# Interface changes in a nanobody designed against a DUF4129 domain-containing protein

The target, a DUF4129 domain-containing protein from a Chloroflexota bacterium: MAASPIGSFPSQVGAAQLVWLIRAAAEGEISPQDFVKSFRDVHEVNEAAGRIRYDSREQARLVWDVLWELEYYSPDPSKEENPEDWNSLETVMKTVKRSAAKLAELQK

The starting binder, a 114-residue nanobody (VHH): QVQLVESGGGLVQAGGSLRLSCAASGSIAGIYRLGWYRQAPGKQRELVAAIRDDGVIKYADSVKGRFTLSRDNAKNTVYLQMNSLKPEDTAVYYCNVNDYETYWGQGTQVTVSS

A model of the two together, with the target as the first chain:
Amino acid sequence: MAASPIGSFPSQVGAAQLVWLIRAAAEGEISPQDFVKSFRDVHEVNEAAGRIRYDSREQARLVWDVLWELEYYSPDPSKEENPEDWNSLETVMKTVKRSAAKLAELQK
Amino acid sequence: QVQLVESGGGLVQAGGSLRLSCAASGSIAGIYRLGWYRQAPGKQRELVAAIRDDGVIKYADSVKGRFTLSRDNAKNTVYLQMNSLKPEDTAVYYCNVNDYETYWGQGTQVTVSS
């Protein structure tokens, strides 16, 4: 990859960082595993502190589509009691790429 | 701003039932996600059940088949019917709304005695 189309990780905590992580993962700038860890951490810390403010309802819903997939995510669904109830990393990343494309359109 | 008030918690014997209610100060019909979380002392808060605006519902493995999430848009209220309660269900239960912003209720204690 020659240059990052999404810029550097934002200093503004909360929603900007969540959006950046979605786009960075979709562009391959961070690994799917690093995405899941960082995205969960950023969301949990900032939600608990009341610091998440989205720019629009649509932006919020696109981020929540990813959070929804993550709430029943397993790194290995085959090891869970009911494997079919769990989202794999592959399923999470499909949603990440879809949200990233739509988030990029909002920012035009 | 949405205000959330939980009710219906209490003490119940193992095998019993409780119905939790979460009354919202405004319409819940357009809200992206509504749900219940719980937290026992010394443990992380965990998802119990959540409903999305397209009607999809998710349950934690530990409650699936025993708990039922529902909503009444006319009353702007979300319900959690908890059947076959076990001591491990003991926790503070929190109602949660996620949309443009995130809102939490103050919590309602559920205690299941053996």
């Amino acid at each position: 990859m020659a240059a990052s189309p999404i810029g550097s990780f934002p200093s503004q905590v909360g929603a900007a960082q969540l959006v950046w992580l979605i786009r960075a993962a979709a562009e391959g700038e961070i690994s799917p595993q690093d995405f899941v860890k960082s995205f969960r951490d950023v969301h949990e810390v900032n939600e608990a502190a009341g610091r998440i403010r989205y720019d629009s309802r649509e932006q919020a819903r696109l981020v929540w589509d990813v959070l929804w997939e993550l709430e029943y995510y397993s790194p290995d669904p085959s090891k869970e009691e009911n494997p079919e109830d769990w989202n794999s990393l592959e399923t999470v990343m499909k949603t990440v790429k879809r949200s990233a494309a739509k988030l990029a359109e909002l920012q035009k | 701003q949405v205000q959330l008030v939980e009710s219906g918690g209490g003490l119940v014997q193992a095998g019993g039932s409780l119905r939790l209610s979460c009354a919202a100060s405004g319409s819940i019909a357009g809200i992206y996600r509504l749900g219940w979380y719980r937290q026992a002392p010394g443990k992380q808060r965990e998802l119990v059940a959540a409903i999305r605006d397209d009607g999809v519902i998710k349950y934690a493995d530990s409650v699936k088949g025993r708990f039922t999430l529902s909503r009444d848009n006319a009353k702007n209220t979300v319900y959690l019917q908890m059947n076959s309660l076990k001591p491990e269900d003991t926790a503070v239960y929190y109602c949660n709304v996620n949309d443009y912003e995130t809102y939490w209720g103050q919590g309602t204690q559920v205690t299941v005695s053996s």

The site is largely helical and runs from a basic patch (target R53, R57 and R61) across target W64 and W68 to the acidic target E71. The binder covers it with its three CDR loops and part of its framework. Numbering is sequential along each chain and follows no antibody scheme.

All structures and binding effects are computed, and none has been tested experimentally. Each design is compared with its parent, the best design up to that point.

## Design 1: G30S

Binder G30, in CDR1, only grazes target R57. According to the structural model, G30S leaves binding essentially unaffected. The backbone of S30 hydrogen-bonds to target R61, apparently to little benefit, and the starting binder remains the parent.

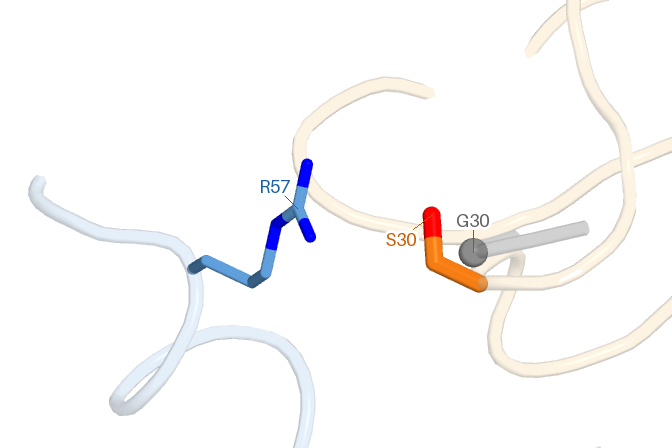
G30S beside target R57, with the old residue in gray, the new side chain in orange and the target in blue. The close-ups each come from a single predicted structure, whose polar contacts are dashed; only those that persist from model to model count as bonds in the text.

## Design 2: V56T and D99L

Binder V56, in CDR2, rests on target W68, while D99, in CDR3, forms a salt bridge with target R57. For V56T and D99L together, the predicted consequence is better binding, and this design becomes the parent.

T56 keeps the tryptophan contact, whereas L99 merely brushes target R57 and W64. The binder's G30 backbone gains a hydrogen bond to target R57, but with the salt bridge and some nearby packing gone, the contacts do not readily explain the improvement.

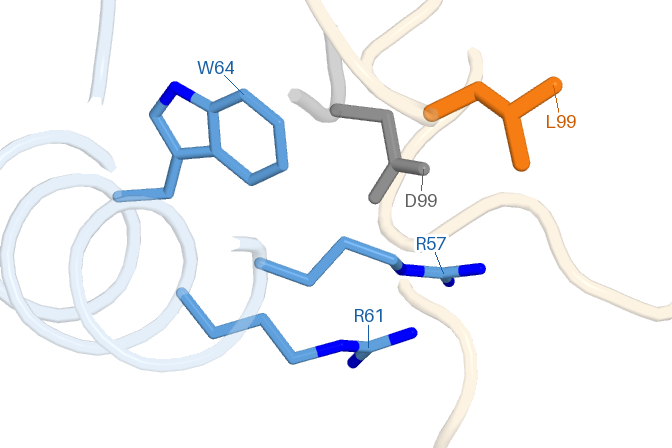
D99L with target R57, R61 and W64.

## Design 3: Y100G

In the parent, CDR3 residue Y100 makes only marginal contact with target R57 and W64. With Y100G in place, the binder is predicted to underperform the parent. G100 hardly reaches the target, and binder G30 and Y32 lose hydrogen bonds. Glycine may loosen CDR3 and, through it, the neighboring CDR1.

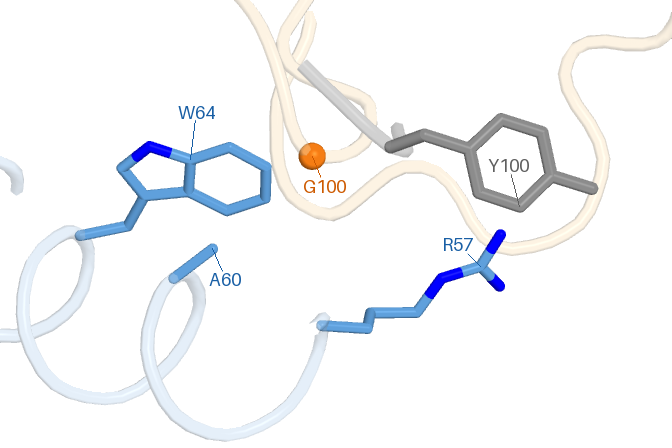
Y100G with target R57, A60 and W64.

## Design 4: T56R and E101D

Binder T56 lies against target W68, and E101, in CDR3, against target R53. Carrying T56R and E101D, the design is expected to bind far more weakly than the parent.

R56 and D101 form salt bridges with target E69 and R53, respectively. However, binder A50 leaves target W68, and binder R52 approaches the like-charged target R61. These disturbances may outweigh the new ion pairs.

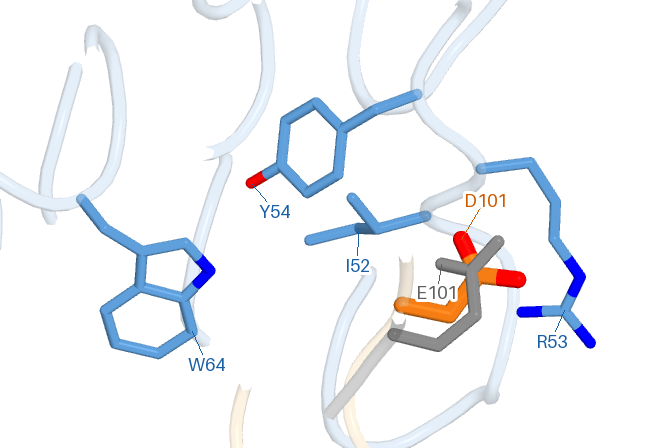
E101D with target I52, R53, Y54 and W64.

## Design 5: R52G, L99F and E101P

Binder R52, in CDR2, contacts target W68, L99 skims target R57 and W64, and E101 meets target R53. Consider R52G, L99F and E101P, which together sharply worsen predicted binding. No reliable binding arrangement emerges. Losing the arginine or constraining CDR3 with proline could contribute, but the effects cannot be separated.

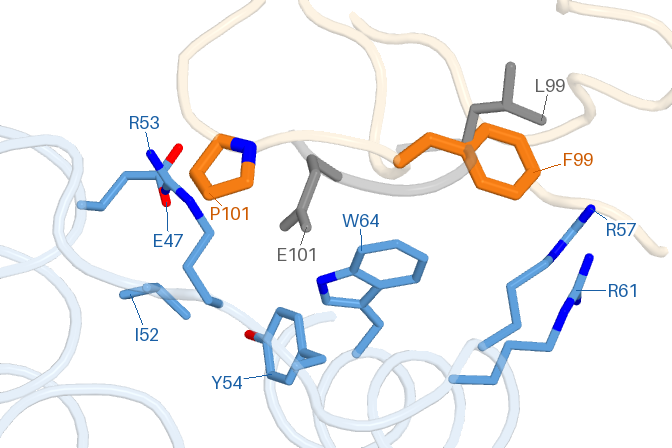
E101P and L99F, overlaid on the parent's pose, near target R53, R57 and W64.

## Design 6: G30S, L99D and Y100Q

The binder's G30 backbone hydrogen-bonds to target R57, while L99 and Y100 only graze target R57 and W64. In the calculations, G30S, L99D and Y100Q are predicted to strengthen binding, and all three are carried forward.

The restored D99 forms salt bridges with target R57 and R61, and S30 hydrogen-bonds to both arginines. Q100 lies along target S56 and R57 and bonds to the target Y54 backbone. This polar network plausibly suits the basic patch, although no single change can take the credit.

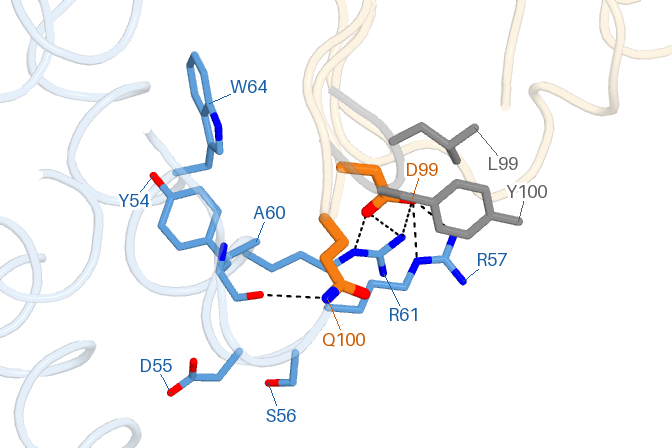
Y100Q and L99D with target Y54, S56, R57 and R61.

## Design 7: Y32N, R33L and T102L

In the binder's CDR1, Y32 sits against target R61 and W64 and hydrogen-bonds to target D65, while R33 spans target W64 and W68 and pairs with target E71. Binder T102, in CDR3, touches target E47. According to the model, Y32N, R33L and T102L greatly decrease binding. The binder cannot be placed with confidence, perhaps because an aromatic ring and a complementary charge disappear together.

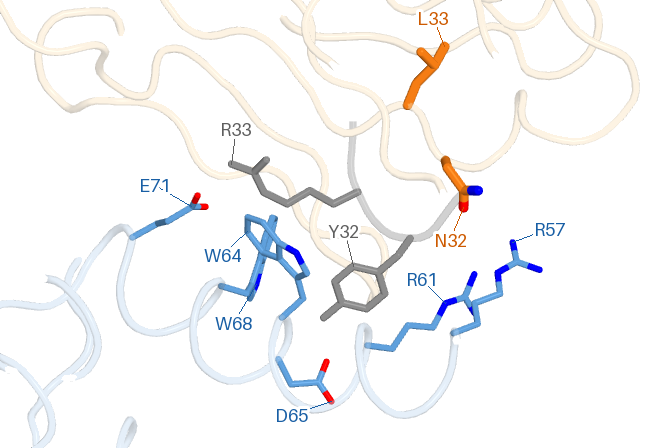
Y32N and R33L, overlaid on the parent's pose, near target R61, W64, D65, W68 and E71.

## Design 8: Y32G

Binder Y32 links target R61, W64 and D65. For Y32G alone, the computed consequence is much worse binding. Glycine makes no stable contact, and binder S30 and D99 lose their bonds to target R61. The ring therefore appears both to supply packing and to position that arginine for its other partners.

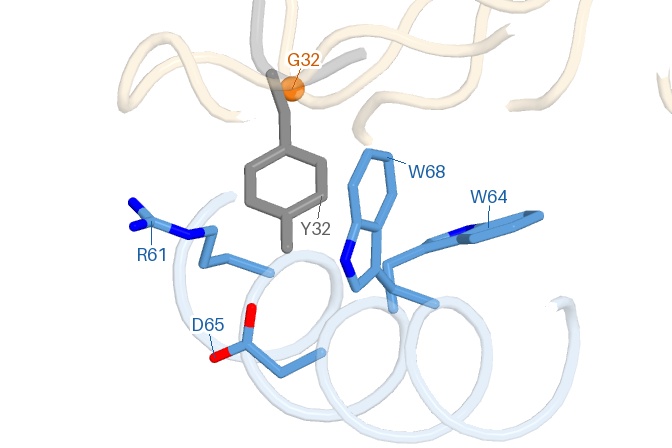
Y32G with target R61, W64, D65 and W68.

## Design 9: S30E, Y32H and Q100M

Binder S30 bonds to target R57 and R61, Y32 to target D65, and Q100 to the target Y54 backbone. With S30E, Y32H and Q100M in place, the binder roughly matches the parent in predicted binding, so the parent stays.

E30 forms a salt bridge with target R57, H32 covers target A60, R61 and W64, and M100 lies where glutamine did. Binder D99 loses its bridge to target R61, while E101 gains one to target R53. Gains and losses may simply balance.

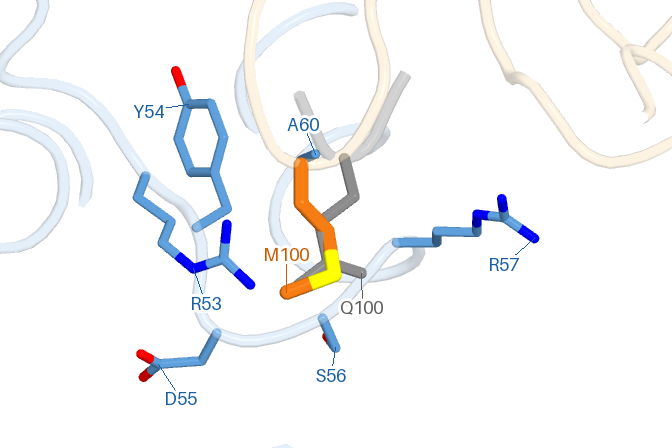
Q100M with target Y54, S56 and R57.

## Design 10: Y59F and D99N

Binder Y59, in CDR2, lightly touches target Y72, and D99 pairs with target R57 and R61. Carrying Y59F and D99N, the design is expected to be a weaker binder than the parent. The F59 backbone bonds to target Y72, but N99 engages neither arginine. The lost negative charge is a likely cause, though it is not tested alone here.

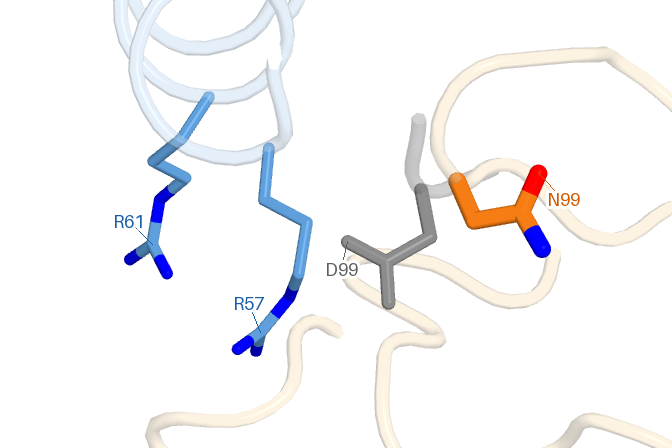
D99N with target R57 and R61.

## Design 11: Y32Q and Q100W

Binder Y32 contacts target R61, W64 and D65, and Q100 contacts target Y54, S56 and R57. Consider Y32Q and Q100W, which markedly worsen modeled binding. Q32 reaches target R57 and R61 but misses W64 and D65, W100 retains only target S56, and binder D99 loses its salt bridges. Either change could be unsettling the network around the arginines.

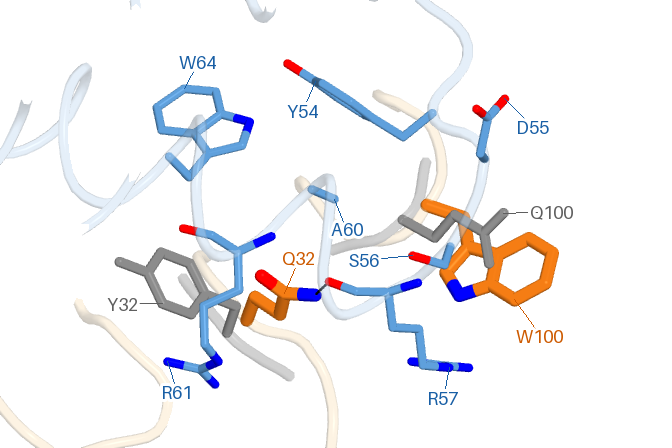
Q100W and Y32Q with target Y54, S56, R57, R61 and W64.

## Design 12: D53S

Binder D53, in CDR2, forms a salt bridge with target R61. In the calculations, D53S is predicted to strengthen binding, and this design becomes the parent.

S53 has no lasting contact with the target, so its contacts do not explain the gain. Possibly target R61, already paired with binder D99, offers too little to repay the cost of stripping water from another carboxylate.

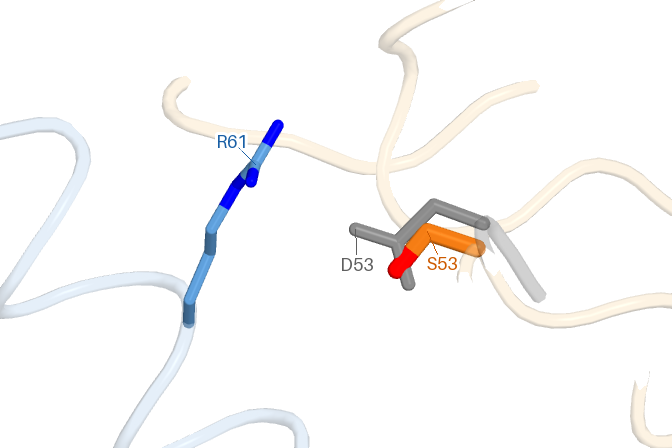
D53S with target R61.

## Design 13: R33Q

Binder R33 lies across target W64 and W68 and pairs with target E71. According to the structural model, R33Q decreases binding. Glutamine preserves the tryptophan contacts, but the salt bridge disappears, as does the hydrogen bond from binder framework residue Y37 to target E71. Packing alone seems unable to replace the positive charge.

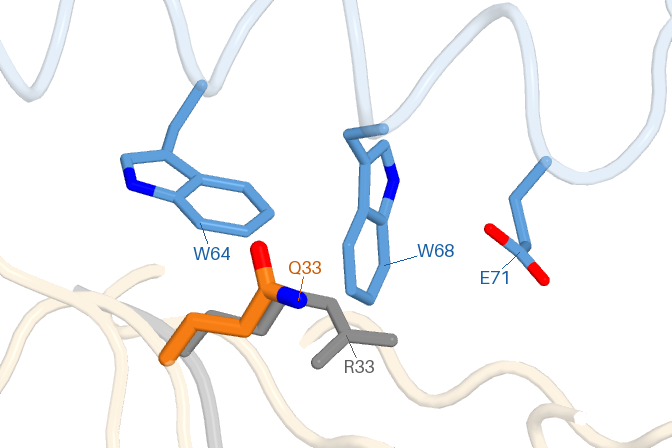
R33Q with target W64, W68 and E71.

## Design 14: D99W

Binder D99 bridges target R57 and R61. For D99W, the predicted consequence is a large loss of binding. The tryptophan only skims target Y54 and A60, and the binder's S30 backbone also releases both arginines. Since leucine is accommodated in design 2, the penalty probably reflects bulk as well as a charge that matters in the present setting.

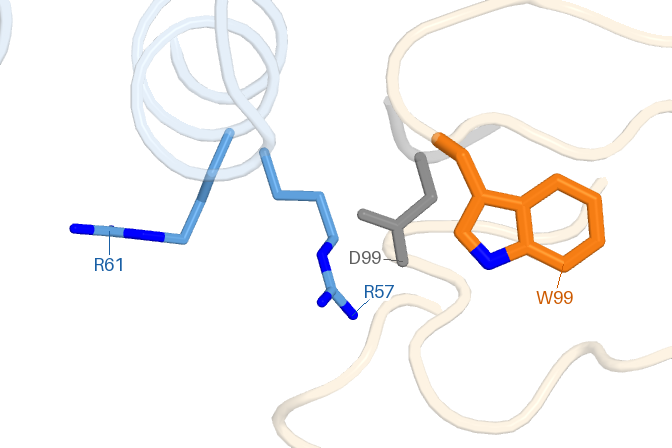
D99W with target R57 and R61.

## Design 15: Q100Y

Binder Q100 runs along target S56 and R57 and hydrogen-bonds to the target backbone at Y54 and R57. With Q100Y in place, the binder is predicted to fall far short of the parent.

Tyrosine, the starting residue, keeps most of these contacts, but both it and binder S30 lack the parent's hydrogen bonds to target R57. The ring may fit this network less well than a slender side chain.

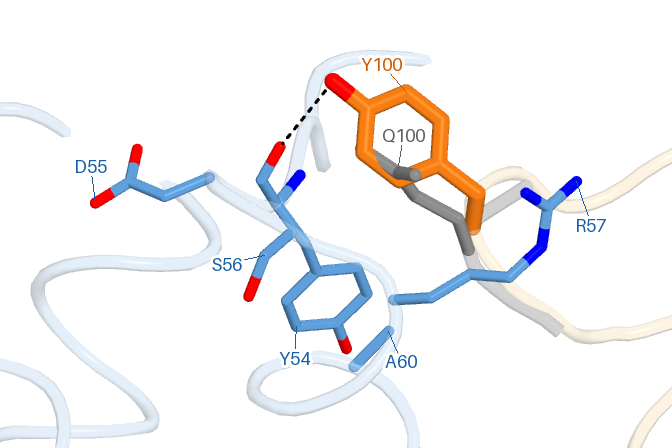
Q100Y with target Y54, S56 and R57.

## Design 16: S30A, Y32F and R33Q

The hydroxyls of binder S30 and Y32 bond to target R57 and D65, respectively, and R33 pairs with target E71. Carrying S30A, Y32F and R33Q, the design is expected to bind much more weakly than the parent.

F32 and Q33 still lie against the target, but those polar links vanish, along with the bridge from binder D99 to target R61. The drop exceeds that of R33Q alone, suggesting that at least one hydroxyl contributes.

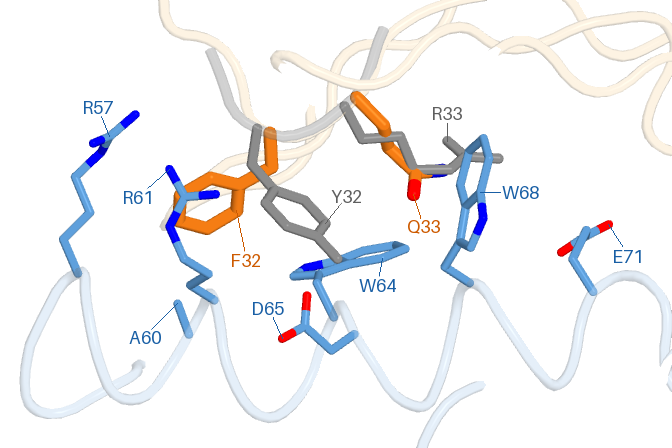
Y32F and R33Q with target R61, W64, D65, W68 and E71.

## Design 17: R33H, Y59K and T102W

Binder R33 engages target W64, W68 and E71, the Y59 backbone bonds to target Y72, and T102 touches target E47. Consider R33H, Y59K and T102W, which severely worsen predicted binding. The modeled complex is too uncertain to assign contacts. Histidine lacks arginine's reach and dependable charge, but the other changes may matter as much.

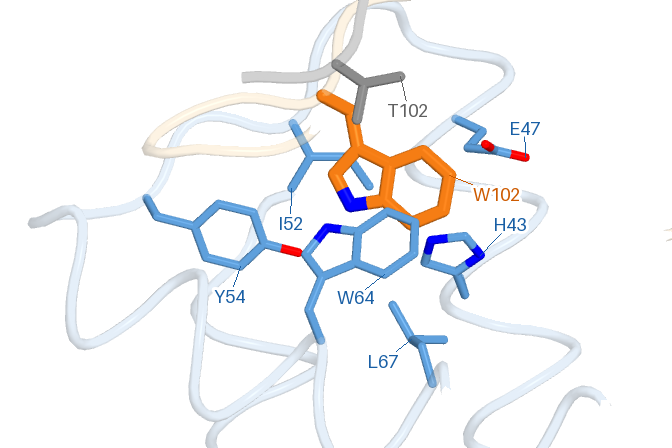
T102W, overlaid on the parent's pose, near target H43, E47, W64 and L67.

## Design 18: Y32D and R52A

Binder Y32 contacts target R61, W64 and D65, while R52 leans on target W68 and, in this parent, pairs with target D65. In the calculations, Y32D and R52A are predicted to weaken binding greatly. No dependable pose results. Plausibly, target D65 loses its partners and faces a repelling carboxylate instead.

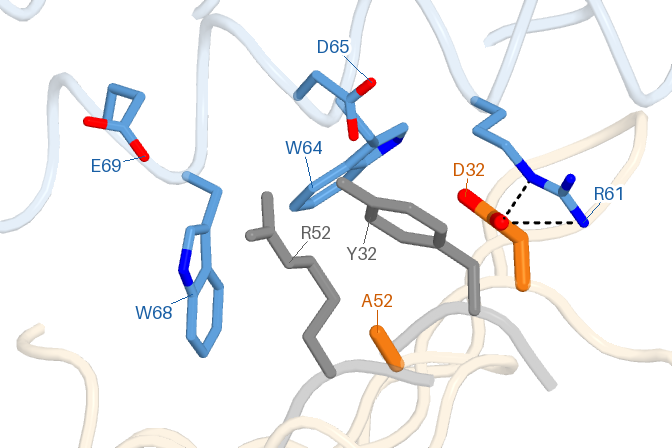
Y32D and R52A with target R61, W64, D65 and W68.

## Design 19: T56I, Q100S and T102V

Binder T56 rests on target W68, T102 on target E47, and Q100 bonds to the target backbone at Y54 and R57. According to the model, T56I, Q100S and T102V greatly decrease binding.

I56 and V102 keep their packing partners, but S100 loses the backbone hydrogen bonds, and binder D61 loses its packing against target W86. Serine may be too short, although the threonine replacements cannot be ruled out.

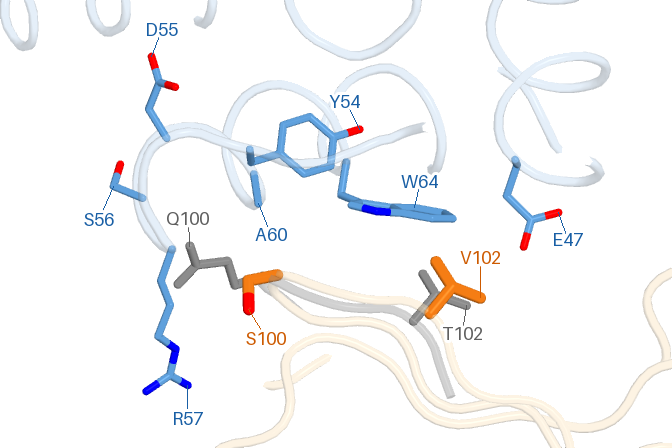
Q100S and T102V with target E47, Y54, S56 and R57.

## The best design and what the target favors

Design 12 is the best overall, differing from the start by G30S, D53S, V56T and Y100Q. Its predicted binding is far better than the starting binder's, and its interface is modeled with moderate confidence.

Its sequence: QVQLVESGGGLVQAGGSLRLSCAASGSIASIYRLGWYRQAPGKQRELVAAIRSDGTIKYADSVKGRFTLSRDNAKNTVYLQMNSLKPEDTAVYYCNVNDQETYWGQGTQVTVSS

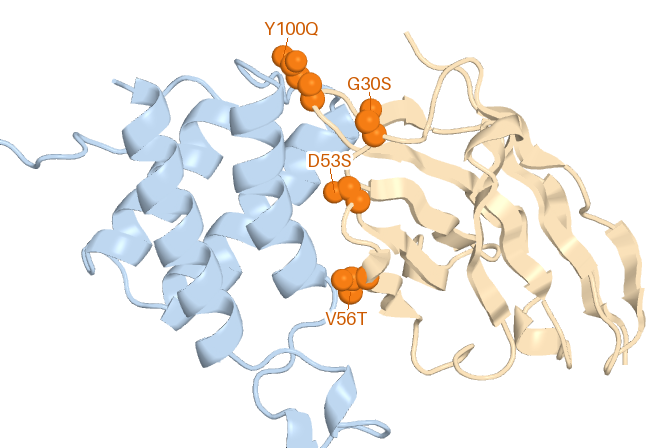
The final complex, with the target in pale blue, the binder in pale orange and the side chains that differ from the start as orange spheres.

At the center of the site, the predictions favor binder Y32 and R33, which combine packing on the target tryptophans with polar bonds to target D65 and E71. Histidine at position 32 is tolerated in one combination. Binder A50, R52, T56 and K58 surround target W68, and framework residues D61 and K64 reach the target's Y72 to W86 region, although their individual contributions are untested.

Around target R57 and R61, the predictions favor serine at binder position 30, aspartate at 99 and a long, slender side chain such as glutamine at 100, taken as a set. At binder position 53, neutral serine is preferred to aspartate.

The predictions disfavor removing the ring at binder position 32 or the charge at 33, placing glycine at 100, and introducing bulky aromatics at 99 or 100 once the polar network is present. Extra salt bridges are no dependable guide, and preserving the contacts around the target's arginines and tryptophans appears to matter more.